# Reading a nanobody interface on a putative viral guanylate cyclase

The target is a putative guanylate cyclase from a viral metagenome, possibly one domain of it: MLPAFMPVMQRADWDCGVVCLIMLLNVTPKDAYAAARACIRNVEKGGIDVRGMKQIARRLRKSLIVVRDPTPEQLTDATGILYGRKPRGWHYMLLFQGVIYDPSDGVVWDLDEACRYKRFKPRVLLLDAT

The starting nanobody (VHH): QVQLAETGGGLVQPGGARTLSCAASESISSFLILGWYRQAPGKPRELVAEILSSGSTYYGDSLKGRFTISRDNAANTVNLQMNNLAPEDTALYYCNAKTSRGLRRYKYWGQGTQVTVSS

The site includes a strand carrying target V107, V108 and W109, the adjoining loop residue D110, and helical residues E113, R116 and Y117. Target F5 and P7 lie in a loop nearby. The binder's CDR3 covers the strand and loops, CDR2 meets the helix, and CDR1 touches both strand and helix.

Numbering is sequential along each chain, rather than by an antibody scheme, and all substitutions are in the binder. The structures and binding effects described here are inferred by computation, not observed in experiments.

## CDR3 and its neighbors at the strand and acidic patch

Step 1, Y58K/R105K, is strongly disfavored by the calculation relative to the start. Binder Y58 in CDR2 lies against target R116 and Y117. Binder R105 in CDR3 rests on target V108 and W109, hydrogen-bonds to the V108 backbone, and forms salt bridges with D110 and E113. The variant has no reliable pose, and the two effects cannot be separated.

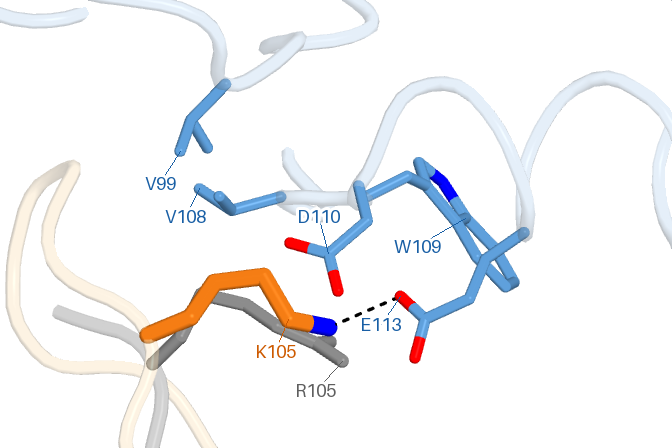
R105K beside target V108, W109, D110 and E113, with the old side chain gray, the new one orange and target residues blue. The close-ups each come from a single predicted structure, whose polar contacts are dashed; a bond that most other predictions lack is treated as absent in the text.

Step 2, L103S, is predicted to be advantageous and becomes the current lead. The CDR3 leucine touches target P3, F5, P7 and Y101. Serine keeps F5 and P7 and adds a hydrogen bond to the F5 backbone, suggesting that a small polar group suits this loop better than broader hydrophobic coverage.

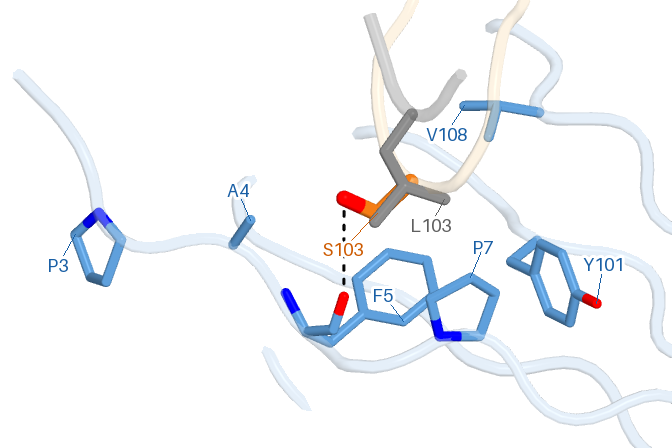
L103S near target P3, F5, P7 and Y101.

In step 3, S56R/R105L is predicted to destabilize the complex greatly. Binder S56 in CDR2 has no consistent partner, while leucine at 105 cannot reproduce arginine's salt bridges or side-chain hydrogen bond. The model cannot place this variant with confidence.

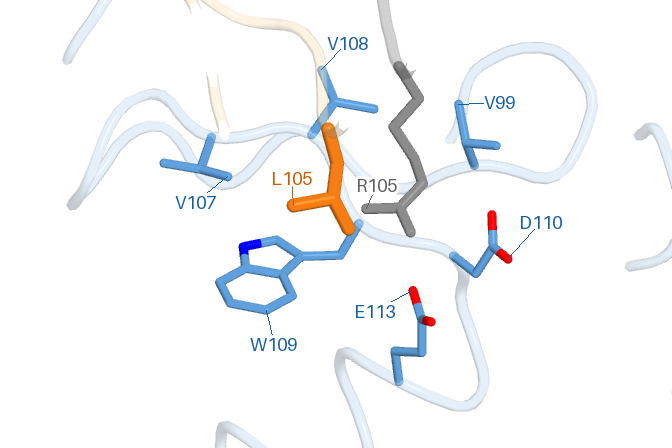
R105L near target V107, V108, W109, D110 and E113.

Step 4 makes R105L alone, and the result is far less likely to bind, by the model. No dependable pose emerges, so this substitution is enough to upset the current lead, plausibly by removing its polar links to target V108, D110 and E113.

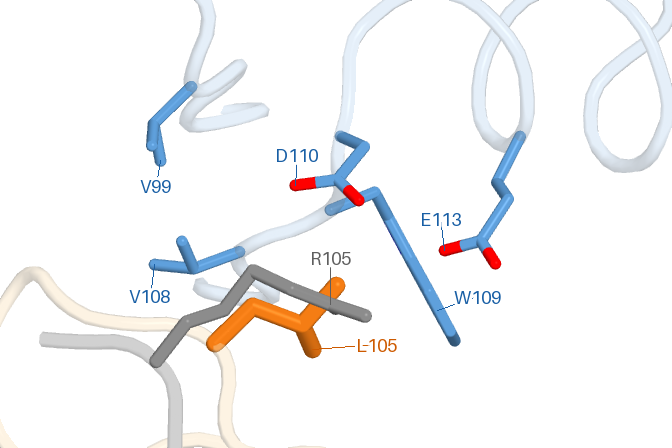
R105L beside target V108, W109, D110 and E113.

With K98R/R105S in step 5, the modelled interface deteriorates sharply. Both original CDR3 residues form salt bridges with target E113. Arginine preserves the charge at 98, but serine gives up both charge and reach at 105. The pose is uncertain, and either change could contribute.

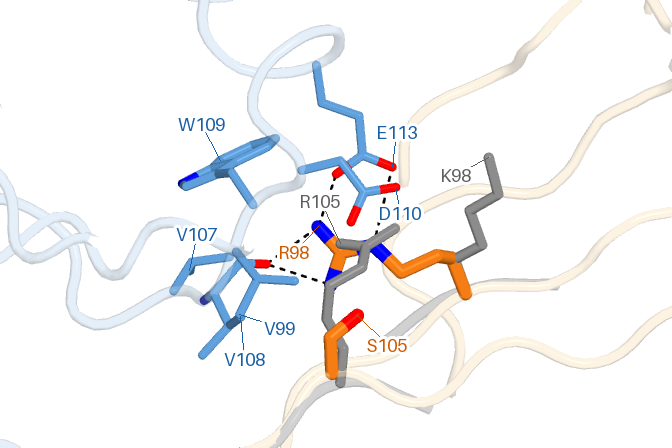
K98R/R105S near target V108, W109, D110 and E113.

Step 6, K98Y, is predicted to be severely damaging. Tyrosine puts a bulky, neutral ring where lysine pairs with target E113. Losing that attraction may explain why no convincing binding arrangement appears.

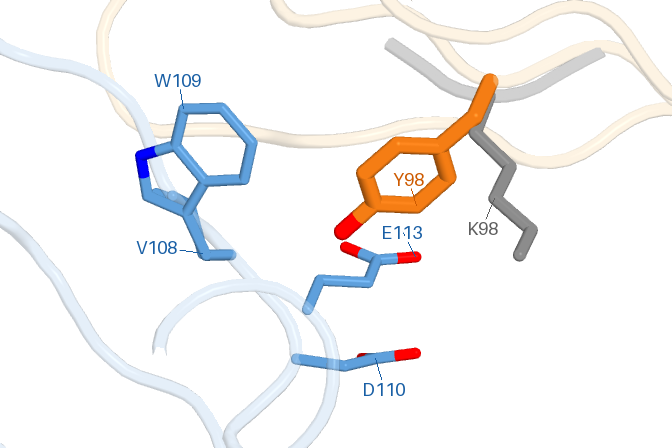
K98Y laid onto the earlier pose, near target D110 and E113.

Step 7, I33L/R105L, is favored by the calculation, and both substitutions join L103S in the current lead. In CDR1, I33 touches only target E113 in the preceding lead, whereas L33 also reaches Y117. Binder L105 lies against target V108, W109 and D110. Elsewhere, binder K98 gains a salt bridge to target D110, and binder E50 and S56 settle against target Y117 as binder Y58 leaves it.

Only I33L separates this design from step 4, so moving one side-chain branch changes whether L105 is acceptable. Better packing at the helix, with K98 taking over the pairing to target D110, may compensate for the missing arginine.

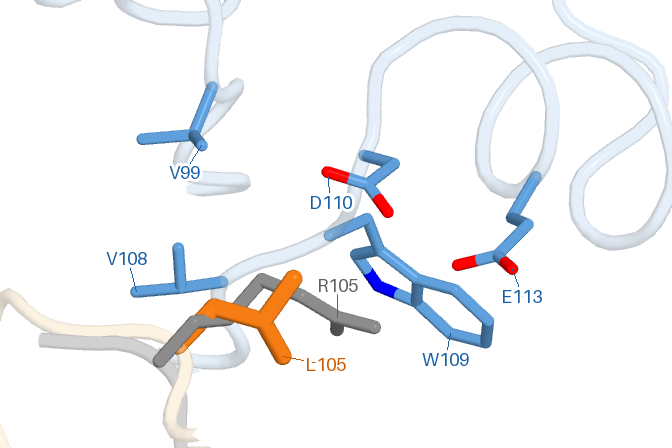
R105L with target V108, W109, D110 and E113.

Step 8, L33I/L105K, is predicted to be tolerated, with essentially no change, and the current lead stays. Binder K105 forms salt bridges with target D110 and E113, and binder Y58 regains target Y117. However, binder positions 33, 50 and 56 lose packing against Y117, and 52 and 105 lose target W109. Charge pairing seems to offset the lost packing. Lysine's acceptability here casts suspicion on Y58K in step 1, although position 103 also differs.

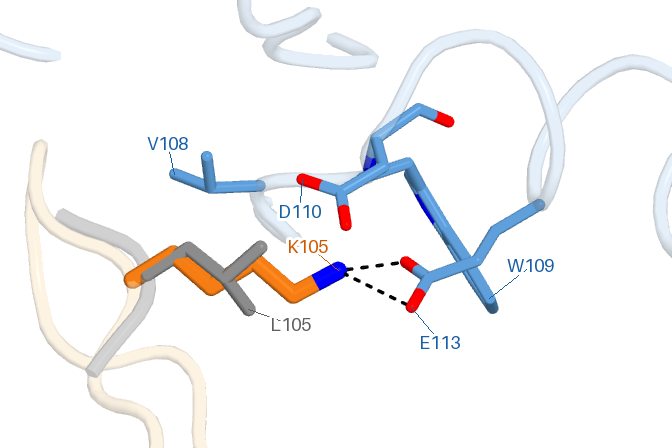
L105K beside target V108, W109, D110 and E113.

## CDR2 at the helix, CDR3 at the loops

In step 9, T57L/Y58F makes the modelled interface much worse. Binder T57 only grazes target Y117, and L57 has no lasting contact. The ring at 58, now without its hydroxyl, trades target R116 for Y117. The R116 contact may matter, but neither substitution is isolated.

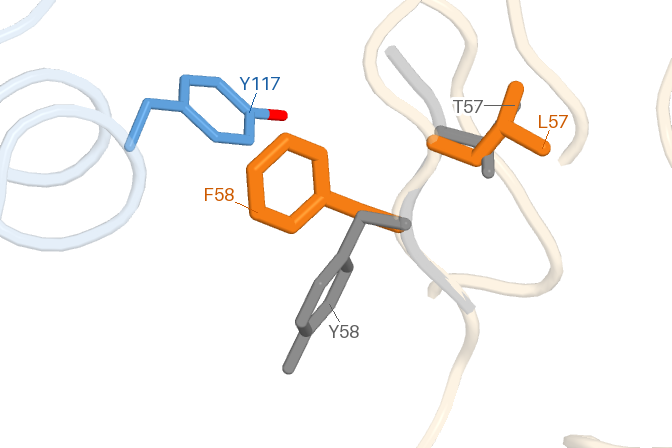
T57L/Y58F near target Y117, with the old binder laid onto the new pose.

The calculation heavily disfavors step 10, S103G/L105G. It removes the side chains facing target F5 and P7 and target V108 through D110, leaving no trustworthy pose. Glycines may also make CDR3 more flexible and costlier to order.

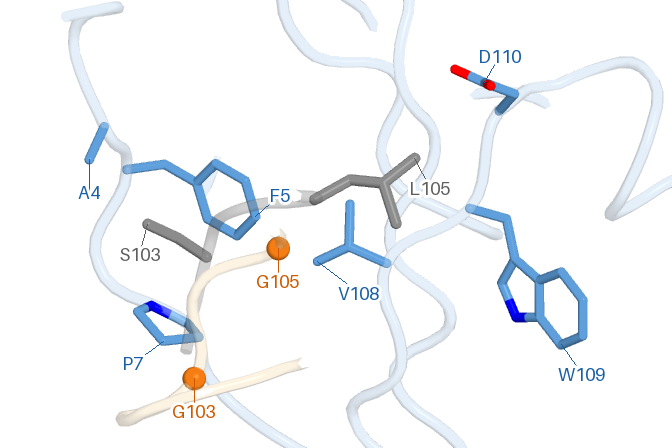
S103G/L105G laid onto the earlier pose, near target F5, P7, V108 and W109.

Step 11, S56R alone, is predicted to be highly damaging. Serine now sits against target Y117, and arginine leaves the binder's placement unresolved. A long, positive side chain may be hard to accommodate in this version of CDR2.

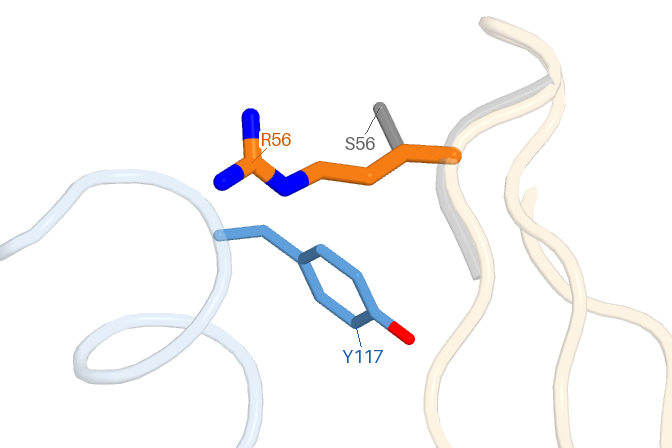
S56R laid onto the earlier pose, beside target Y117.

Step 12, E50Y/S103R, leaves the nanobody much less likely to bind, by the model. Although close to the like-charged target E113, binder E50 in CDR2 forms a salt bridge with target R116 and a hydrogen bond with Y117. Tyrosine cannot keep that salt bridge, and arginine at 103 might crowd target F5 and P7. No reliable pose distinguishes these explanations.

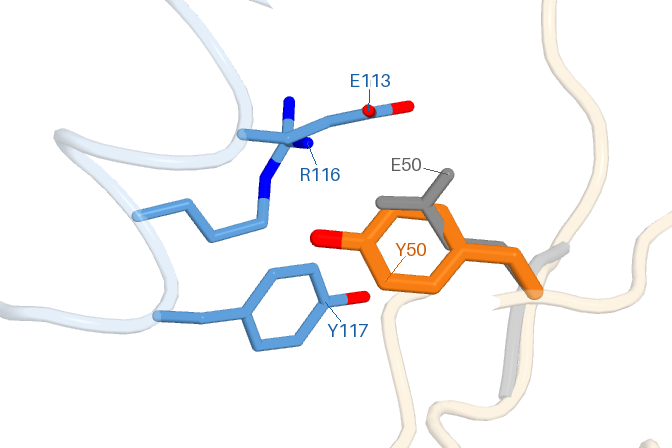
E50Y laid onto the earlier pose, near target E113, R116 and Y117.

Step 13, S54D/S56R, is predicted to stabilize the complex, and both substitutions enter the current lead. Binder R56 keeps serine's contact with target Y117 and adds a hydrogen bond to its backbone. Neither serine nor aspartate at 54 steadily touches the target, yet S54D is the only difference from step 11. The contacts do not explain this rescue; aspartate might balance the added charge or help orient the arginine.

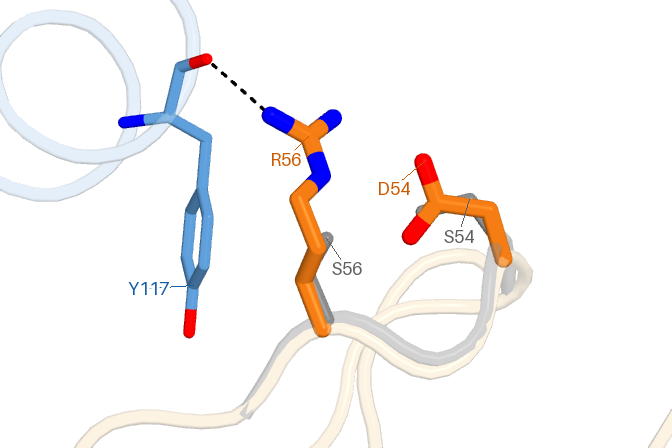
S54D/S56R with target Y117.

## Around target W109 and Y117, and out to the rim

With L52K in step 14, the modelled interface deteriorates drastically. This CDR2 leucine spans target W109 and Y117, while the lysine variant finds no clear pose. Burying a charge between those rings probably costs too much in lost hydration.

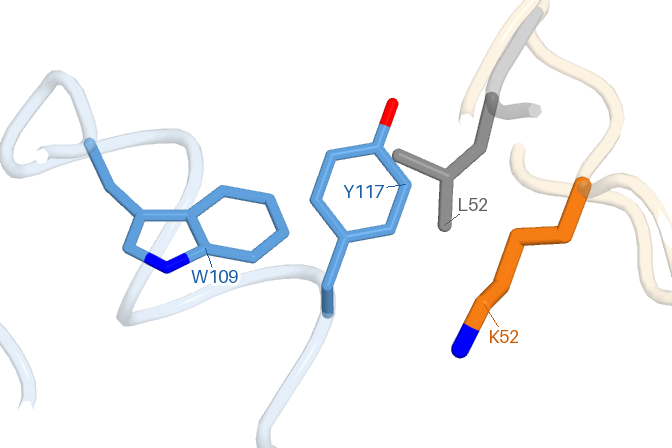
L52K beside target W109 and Y117.

Step 15, L52F/Y58H, is strongly disfavored by the calculation. Phenylalanine stays hydrophobic but may fit poorly between target W109 and Y117, and histidine offers target R116 a smaller ring than tyrosine does. With the placement uncertain, both remain possibilities.

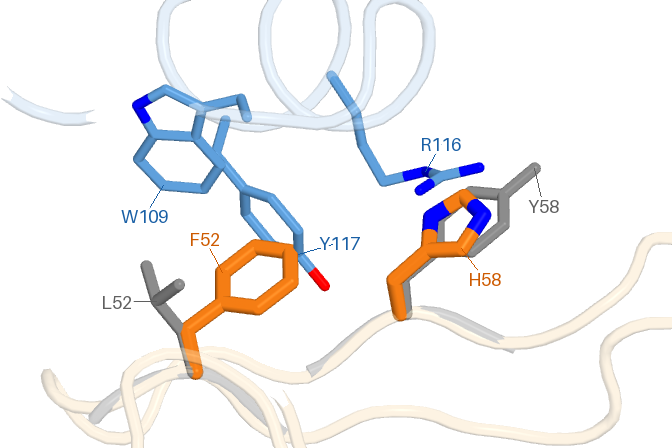
L52F/Y58H laid onto the earlier pose, near target W109, R116 and Y117.

For step 16, Y58R/L105E, the prediction is a large destabilization. Arginine replaces the ring against target R116, and glutamate replaces the leucine against target D110. Each could create like-charge repulsion, though there is no dependable structure to show it.

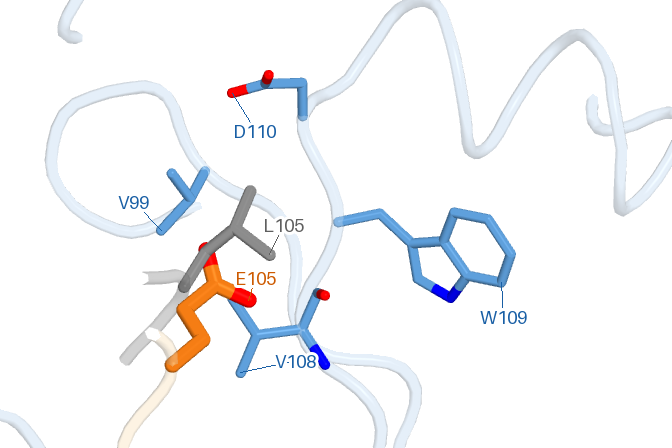
L105E laid onto the earlier pose, near target V108, W109 and D110.

Step 17, L32Y, is predicted to be damaging, though less severely. The CDR1 tyrosine retains leucine's contacts with target V107 and W109 and adds a hydrogen bond to the V108 backbone, but binder R56 loses its packing against target Y117. The larger ring may gain a local bond at the expense of fit elsewhere.

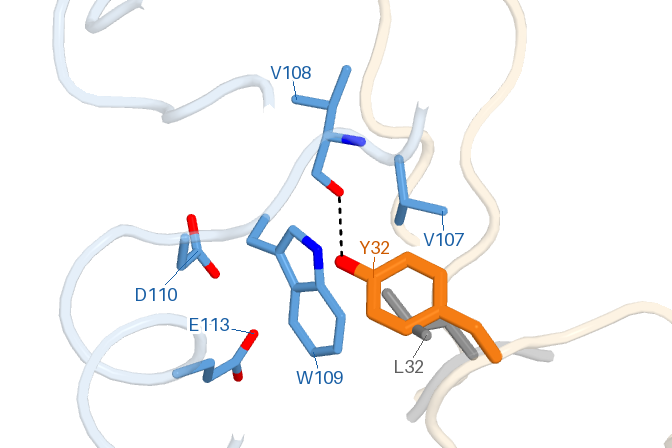
L32Y beside target V107, V108 and W109.

Step 18, E50N/S103Q, makes binding far less likely, by the model. Asparagine lacks the charge that pairs binder E50 with target R116, and glutamine adds length where serine nestles against target F5 and P7. The pose is unresolved, and neither change can be blamed alone.

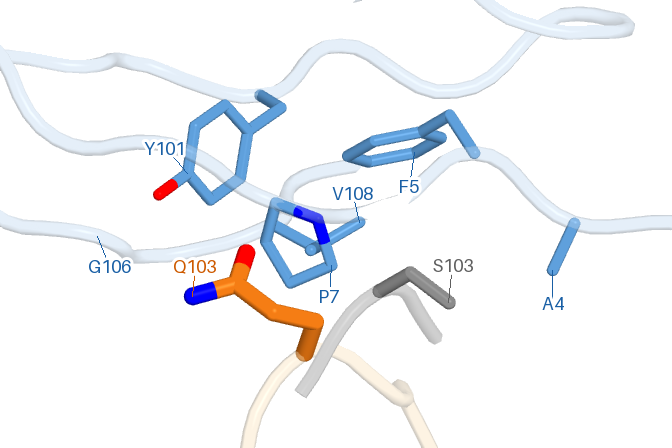
S103Q laid onto the earlier pose, near target F5, P7 and Y101.

## The whole interface

The best design comes from step 13, carries I33L/S54D/S56R/L103S/R105L, and is strongly favored over the start by the calculation, with a confidently modelled interface.

Its sequence: QVQLAETGGGLVQPGGARTLSCAASESISSFLLLGWYRQAPGKPRELVAEILSDGRTYYGDSLKGRFTISRDNAANTVNLQMNNLAPEDTALYYCNAKTSRGSRLYKYWGQGTQVTVSS

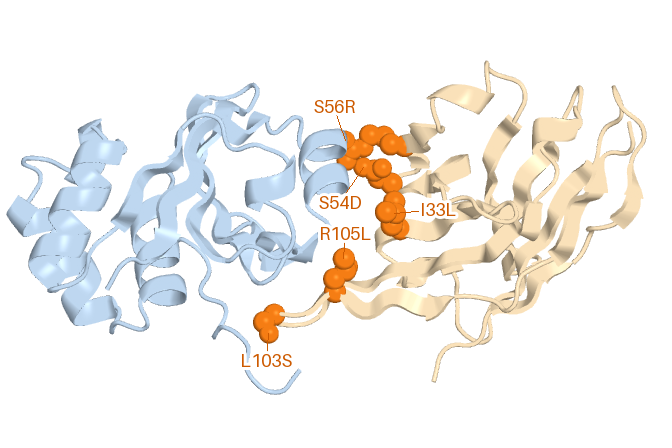
The final complex, with the target pale blue, the binder pale orange and side chains that differ from the start as orange spheres.

Against this target, the predictions favor aliphatic packing surrounded by complementary charges. Binder leucines 32, 33, 52 and 105 cover the strand around target W109 and the helix around Y117. Binder K98 pairs with target D110 and E113, binder K107 with target D110, and binder E50 with target R116, which also supports binder Y58. Small serines suit CDR3: S100 hydrogen-bonds to the target V108 backbone, and S103 fits against target F5 and P7, although its earlier hydrogen bond is absent from the final model.

Some predicted preferences depend on context. Leucine at 105 is favored alongside L33, while lysine there does about as well with I33. Arginine at 56 is favored only together with D54.

The predictions argue against lysine at 52 and tyrosine at 32 or 98. Less directly, since the evidence comes from paired substitutions, they favor keeping E50 and Y58, avoiding long side chains or glycine at 103, and avoiding tiny or acidic residues at 105.